# Fitting a minibinder to ADAM22

How does a small protein cover a patch of greasy side chains while also satisfying exposed backbone and nearby positive charges? That is the problem posed by this site on disintegrin and metalloproteinase domain-containing protein 22 (ADAM22).

Target sequence: MSEQQVSGGLRRSKRYVRKPSVQTETKYIELMVVNDNEMFVQLRRSSSQTKNFAKAVVNMADAIYKEQLNTRIVLVAMETWTSKNMMPVVEDPLITLQKFMKYRKDNIKDQSDVVHLFS

Starting binder, 63 residues: MSLRVRLRDEIEDAAEAFVEALNEALAEPDDDDDDPDVAVYQETPGTGIRAFAVARRRRRRRR

Computed backbone of the complex, before any changes:
């Protein structure tokens, strides 16, 4: 694991000037967001501040997707872990990712296209 | 860190990690691999904010 990175994390400055695919109609991506307990704690244990942070992030991404890909990101659900993390969140990001995949399968019934964890 | 004056910068950094993770999760072609989910991890430089994205495999209406 230490030598092999399957995530492909090359550090790159992305340019948003891309040829879009066929732009015949607007595409929509349904998104669910999960805010972990550490994020909640860092934001003063405030549900409103945590939700506002996540919404601001989604709004910026939505603007980029609308401009670059004729695509809208629709926030359809949000979960904030206000008491404790509902799964192990560890420093190894690949382990945390594997746990999050399992958490989604076991606990999230939302039919969203993507589930995002902020940690 | 946890200072409120830095929150705007952290939102922008988190948005970059979010967009990168989402781009990778959604840019994979609709293929016929057996894995039902695509999982991506991104981290913004200098902040430690981590974005994990798990994309549900799209319906195989064409596959």
């Amino acid at each position: 694991m230490s030598e092999q990175q399957v995530s492909g994390g090359l550090r790159r400055s992305k340019r948003y000037v891309r040829k879009p695919s066929v732009q015949t109609e607007t595409k929509y991506i349904e998104l669910m967001v999960v805010n972990d307990n550490e994020m909640f704690v860092q934001l003063r244990r405030s549900s409103s501040q945590t939700k506002n942070f996540a919404k601001a992030v989604v709004n910026m991404a939505d603007a980029i997707y609308k401009e670059q890909l004729n695509t809208r990101i629709v926030l359809v659900a949000m979960e904030t872990w206000t008491s404790k993390n509902m799964m192990p969140v560890v420093e190894d990001p690949l382990i945390t990712l594997q746990k999050f995949m399992k958490y989604r399968k076991d606990n999230i019934k939302d039919q969203s296209d993507v589930v995002h964890l902020f940690s | 860190m946890s200072l409120r004056v830095r929150l705007r910068d952290e939102i922008e950094d988190a948005a970059e990690a979010f967009v990168e993770a989402l781009n990778e999760a959604l840019a994979e072609p609709d293929d016929d691999d057996d894995d039902p989910d695509v999982a991506v991890y991104q981290e913004t430089p200098g902040t430690g904010i981590r974005a994990f994205a798990v994309a549900r495999r799209r319906r195989r209406r064409r596959r």

The binder lays a helix across the target's nonpolar surface and pairs its second strand with a target strand. Every structure and outcome here is computed, with no affinity measurement behind it. Each mutant is built on the best design so far, the baseline, and compared with it.

## Ile49Val

Binder Ile49, on the second strand, only grazes target Ser119. Is Ile49Val beneficial, detrimental or neutral?

Prediction: Neutral. Valine grazes the same serine, so the missing methyl group probably contributes little. Ile49 stays.

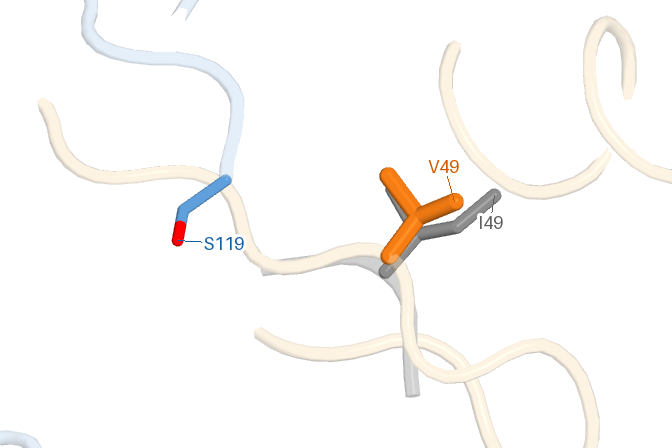
Ile49Val beside target Ser119, with the old side chain gray, the new one orange and target residues blue. Each close-up shows one of several predicted models, with close polar atoms joined by dashes; the description keeps to bonds found in a majority of the models.

## Leu7Val

Early in the binder's helix, Leu7 rests against target Leu43 and Phe53. Does Leu7Val improve binding, or is it a liability?

Prediction: Neither. Valine has no lasting contact with the target, while binder Phe18 picks up target Val58. This end of the helix seems dispensable as an anchor, though the baseline keeps leucine.

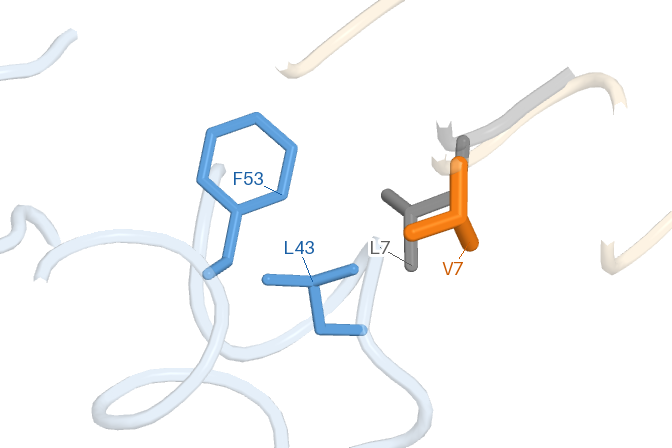
Leu7Val with target Leu43 and Phe53.

## Ile11Val and Gly48Met

The binder's helical Ile11 sits against target Phe53, Ala56, Val57 and Met60, while its Gly48, on the second strand, brushes Ser119. Which way, if any, do Ile11Val and Gly48Met move binding?

Prediction: It stays put. Val11 keeps the same partners, and Met48 reaches target Gln42. A smaller branched side chain apparently covers the patch, although the edits could offset each other. Neither is kept.

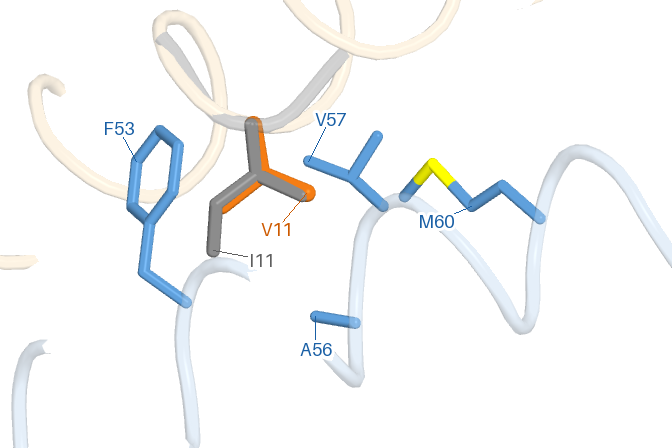
Ile11Val with target Phe53, Ala56, Val57 and Met60.

## Tyr41Ala

Tyr41, on the binder's first strand, leans on target Pro93. How does Tyr41Ala fare against the baseline?

Prediction: About equally. Alanine touches target Leu97 instead, which suggests that the ring is optional. Tyrosine remains for now.

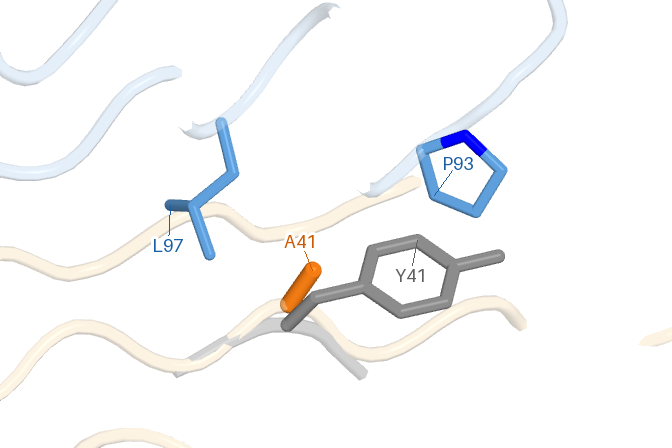
Tyr41Ala with target Pro93 and Leu97.

## Arg4Tyr

Binder Arg4 lies in a loop without steady target contact. Would Arg4Tyr hurt binding?

Prediction: No, likely no real effect. Tyrosine finds no partner either, presumably being too far away, and is not adopted.

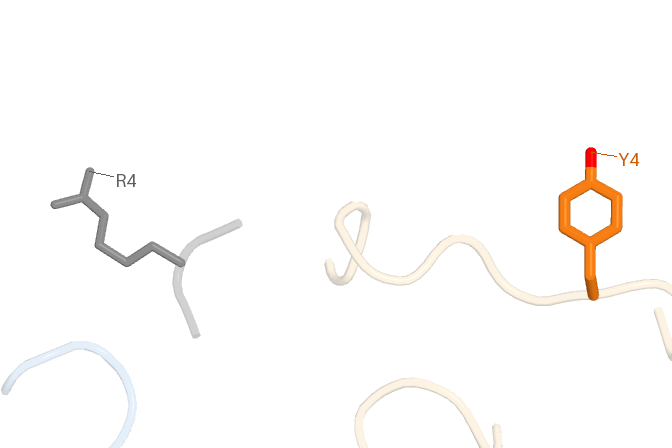
Arg4Tyr, with the old binder laid onto the new pose and no target residue near enough to draw.

## Phe18Tyr and Leu26Ala

In the binder's helix, Phe18 nestles among target Leu31, Val57, Ala61, His116 and Phe118, and Leu26 meets Ile29. Which label fits Phe18Tyr with Leu26Ala: beneficial, detrimental or neutral?

Prediction: Detrimental. The mutant cannot be placed reliably on the target, so its contacts are unknown. Burying a hydroxyl in a greasy pocket may be costly, as may trimming Leu26, but the pair cannot be separated. Both are dropped.

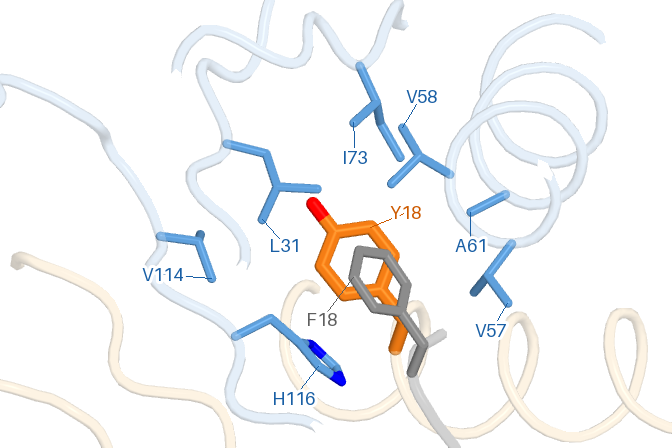
Phe18Tyr with target Leu31, Val57, Val58, Ala61, Ile73, Val114 and His116.

## Ile11Trp and Leu26Tyr

Binder Ile11 covers the target patch from Phe53 to Met60, and binder Leu26 touches Ile29. Are Ile11Trp and Leu26Tyr an improvement or a liability?

Prediction: A liability. Again, no trustworthy bound arrangement emerges. Either ring might crowd the helix off the surface. Because this mutant and the previous one both alter Leu26, losing that leucine is another possible cause. The baseline stands.

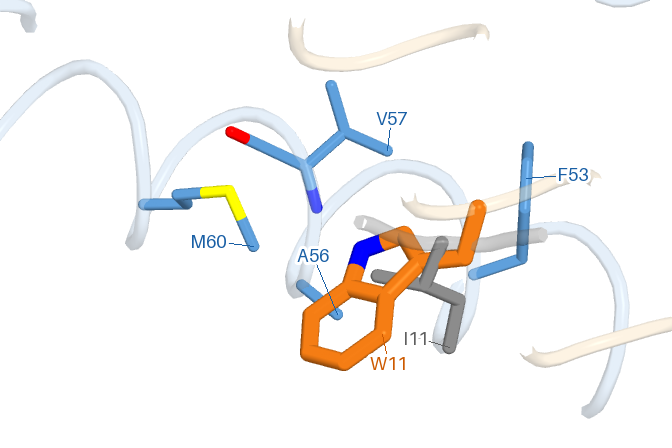
Ile11Trp with target Phe53, Ala56, Val57 and Met60.

## Arg4Lys

Back in the binder's opening loop, Arg4 has no regular partner on the target. In what direction, if any, does Arg4Lys shift binding?

Prediction: In neither direction. Lysine preserves the charge and also stays clear of the target. As with tyrosine, distance probably makes the choice unimportant, and arginine is retained.

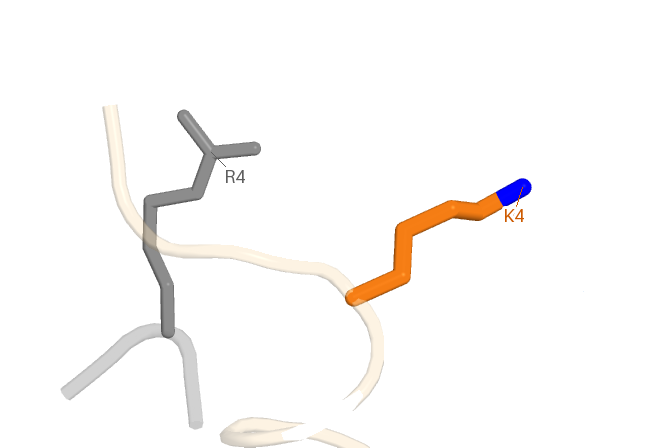
Arg4Lys, with the old binder overlaid on the new pose and no target residue close enough to show.

## Asp37Phe

Asp37, on the binder's first strand, forms a salt bridge with target Arg104. How does Asp37Phe compare with the baseline?

Prediction: It fares better. The ring lies against Arg104 in place of the salt bridge. Exposed ion pairs often earn little because water competes for both charges, whereas an aromatic face can cover arginine's hydrocarbon stem and attract its positive charge. That may be the advantage here. Phe37 joins the baseline.

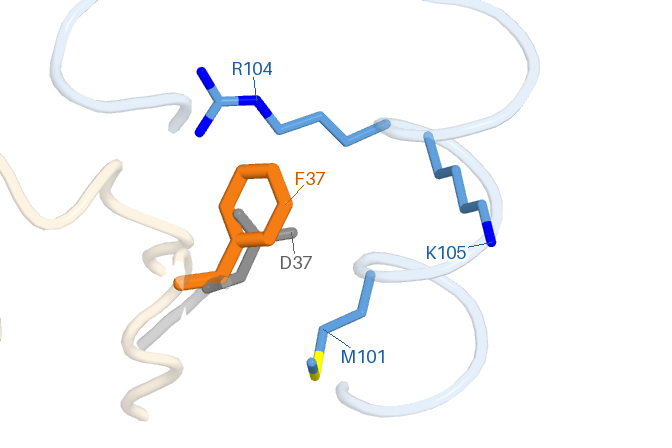
Asp37Phe with target Met101, Arg104 and Lys105.

## Val54Arg

On the binder's second strand, Val54 fits against target Phe100, Met101 and Arg104, and its backbone hydrogen-bonds with that of Val115. Would Val54Arg hurt?

Prediction: Yes, it is expected to weaken binding. Of those partners, arginine retains only Met101, and binder Arg50 also loses its hydrogen bond to the backbone of target Glu91. A long cation probably suits neither the nonpolar recess nor the neighboring Arg104, unsettling the strand pairing. Valine stays.

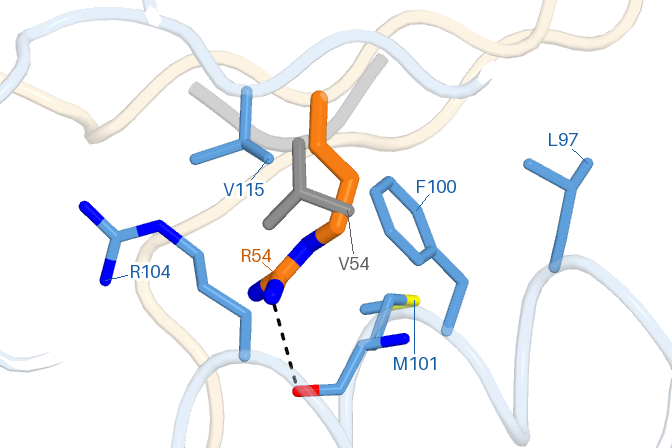
Val54Arg with target Leu97, Phe100, Met101, Arg104 and Val115.

## Ala39Trp

Ala39, on the binder's first strand, faces target Leu97 and Met101. Is Ala39Trp best called beneficial, detrimental or neutral?

Prediction: Detrimental. Tryptophan touches the same residues, so the contacts alone do not explain the loss. Its bulk may strain a gap that a methyl group already fills. Alanine is kept.

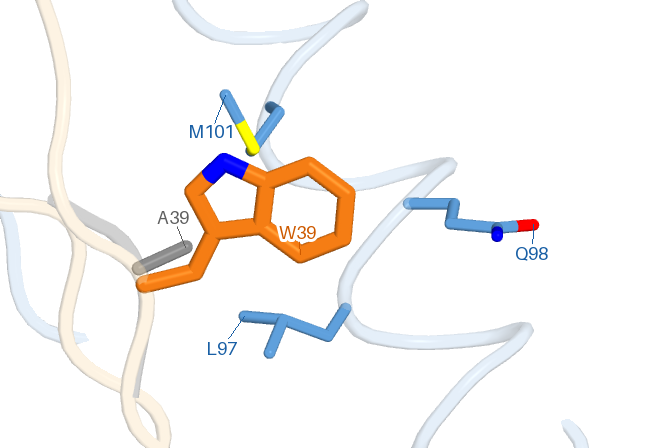
Ala39Trp with target Leu97, Gln98 and Met101.

## Tyr41Thr and Ala51His

Binder Tyr41 rests on target Pro93, while Ala51, on the binder's second strand, just skims His116 and Leu117. Do Tyr41Thr and Ala51His improve binding, or are they a liability?

Prediction: They improve it greatly. Thr41 touches target Leu97, and His51 hydrogen-bonds to target His116 while pressing against it and Phe118. The binder's helix also gains contacts with Val57, Val58 and Tyr65, though its Glu10 leaves Phe53. Histidine plausibly offers a polar partner and a flat ring where alanine falls short, but this mutant alone cannot assign credit. Both edits enter the baseline.

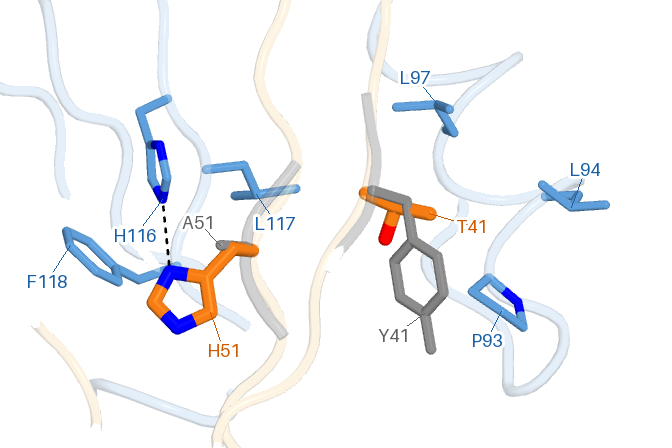
Ala51His and Tyr41Thr with target Pro93, Leu94, Leu97, His116, Leu117 and Phe118.

## Thr41Tyr and Arg63Gln

Binder Thr41 now contacts target Leu97, and Arg63, at the binder's tail, has no steady partner. Where do Thr41Tyr and Arg63Gln take binding: up, down or nowhere?

Prediction: Nowhere much. Tyrosine returns to target Pro93, and Gln63 remains unengaged. Unless the tail edit masks a loss, the preceding gain survives without threonine, which points to His51 as its main source. The baseline keeps Thr41 and Arg63.

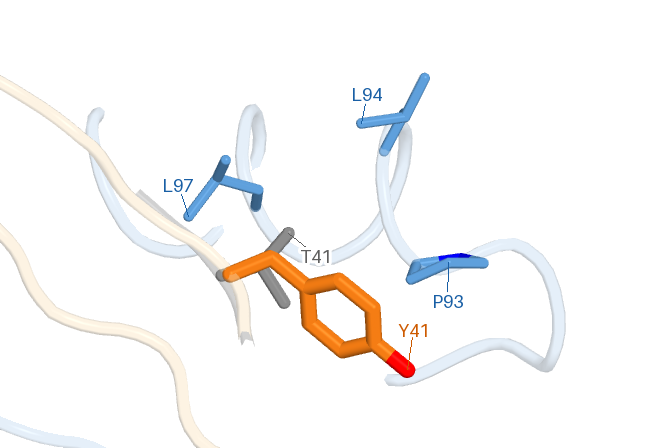
Thr41Tyr with target Pro93, Leu94 and Leu97.

## Phe18Leu

Binder Phe18 is now surrounded by target Leu31, Val57, Val58, Ala61, His116 and Phe118. How does Phe18Leu fare by comparison?

Prediction: Far worse. Leucine holds on to Val58, Ala61 and His116 but loses Leu31, Val57 and Phe118. Being nonpolar is apparently insufficient, since the pocket seems to need the ring's reach and flat shape. Phenylalanine stays.

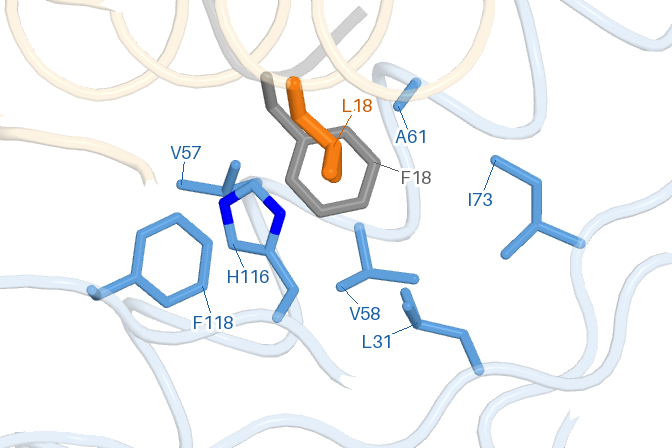
Phe18Leu with target Leu31, Val57, Val58, Ala61, Ile73, His116 and Phe118.

## Val19Ala

Next along the binder's helix, Val19 touches target Ala61 and Tyr65. Would Val19Ala weaken the grip?

Prediction: No, probably no real change. Alanine only brushes Tyr65, while binder Ala15 picks up target Val57. Position 19 likely sits at the pocket's rim, where lost bulk matters less. The edit is not carried forward.

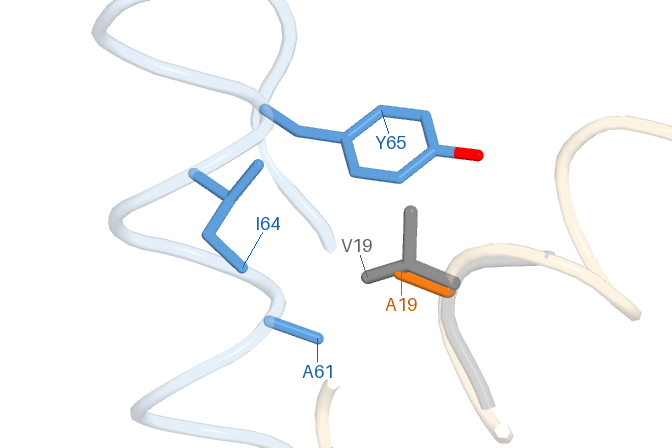
Val19Ala with target Ala61, Ile64 and Tyr65.

## Glu10Met and Phe18Leu

In the baseline's helix, Glu10 has no steady target contact, and Phe18 fills the pocket between target Leu31, Val57, Val58, Ala61, His116 and Phe118. Is Glu10Met with Phe18Leu beneficial, detrimental or neutral?

Prediction: Strongly detrimental. Met10 reaches target Phe53, but Leu18 again misses Leu31 and Phe118. Since Phe18Leu alone gives a large predicted loss, it is the likely cause, and the added surface contact does not rescue it. Neither edit is kept.

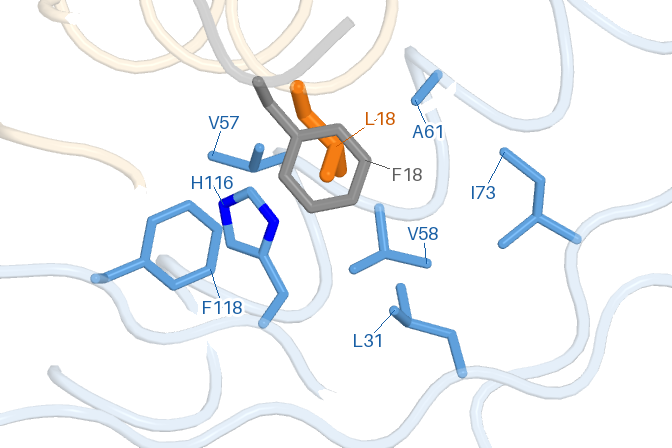
Phe18Leu in the double mutant, with target Leu31, Val57, Val58, Ala61, Ile73, His116 and Phe118.

## What does this target want?

The best design carries Asp37Phe, Tyr41Thr and Ala51His. Its interface is modelled with confidence, and it is predicted to bind far better than the starting binder.

Final binder: MSLRVRLRDEIEDAAEAFVEALNEALAEPDDDDDDPFVAVTQETPGTGIRHFAVARRRRRRRR

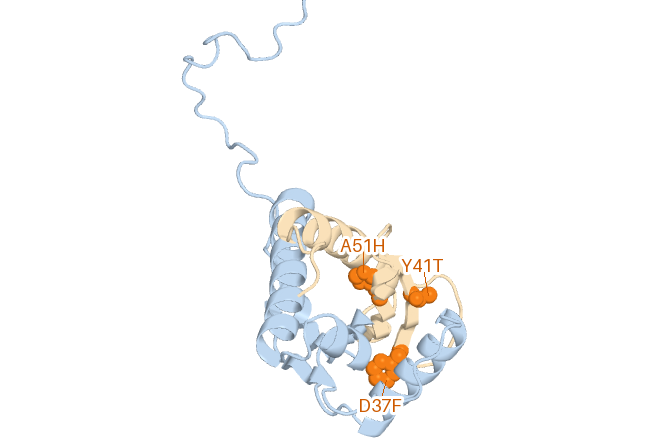
The whole final complex, with the target pale blue, the binder pale orange and side chains that differ from the start as orange spheres.

On the binder's helix, the predictions favor phenylalanine at 18, reaching target Leu31 and Phe118, and a modest branched side chain at 11 over the Phe53 patch. Binder Leu22 and Asn23 meet target Tyr65 in the model, although neither is tested.

On the strands, they favor an aromatic ring at binder position 37 against target Arg104, a small residue at 39, histidine at 51 beside target His116, and compact, nonpolar valine at 54. Binder Arg50, Phe52, Val54 and Arg56 supply the backbone pairing with the target. Binder positions 4, 7, 19, 41 and 49 tolerate the substitutions tried.

The predictions argue against leucine at 18, tryptophan at 39 and arginine at 54. Tyrosine at 18, tryptophan at 11 and replacing Leu26 also call for caution, though these appear only in paired edits.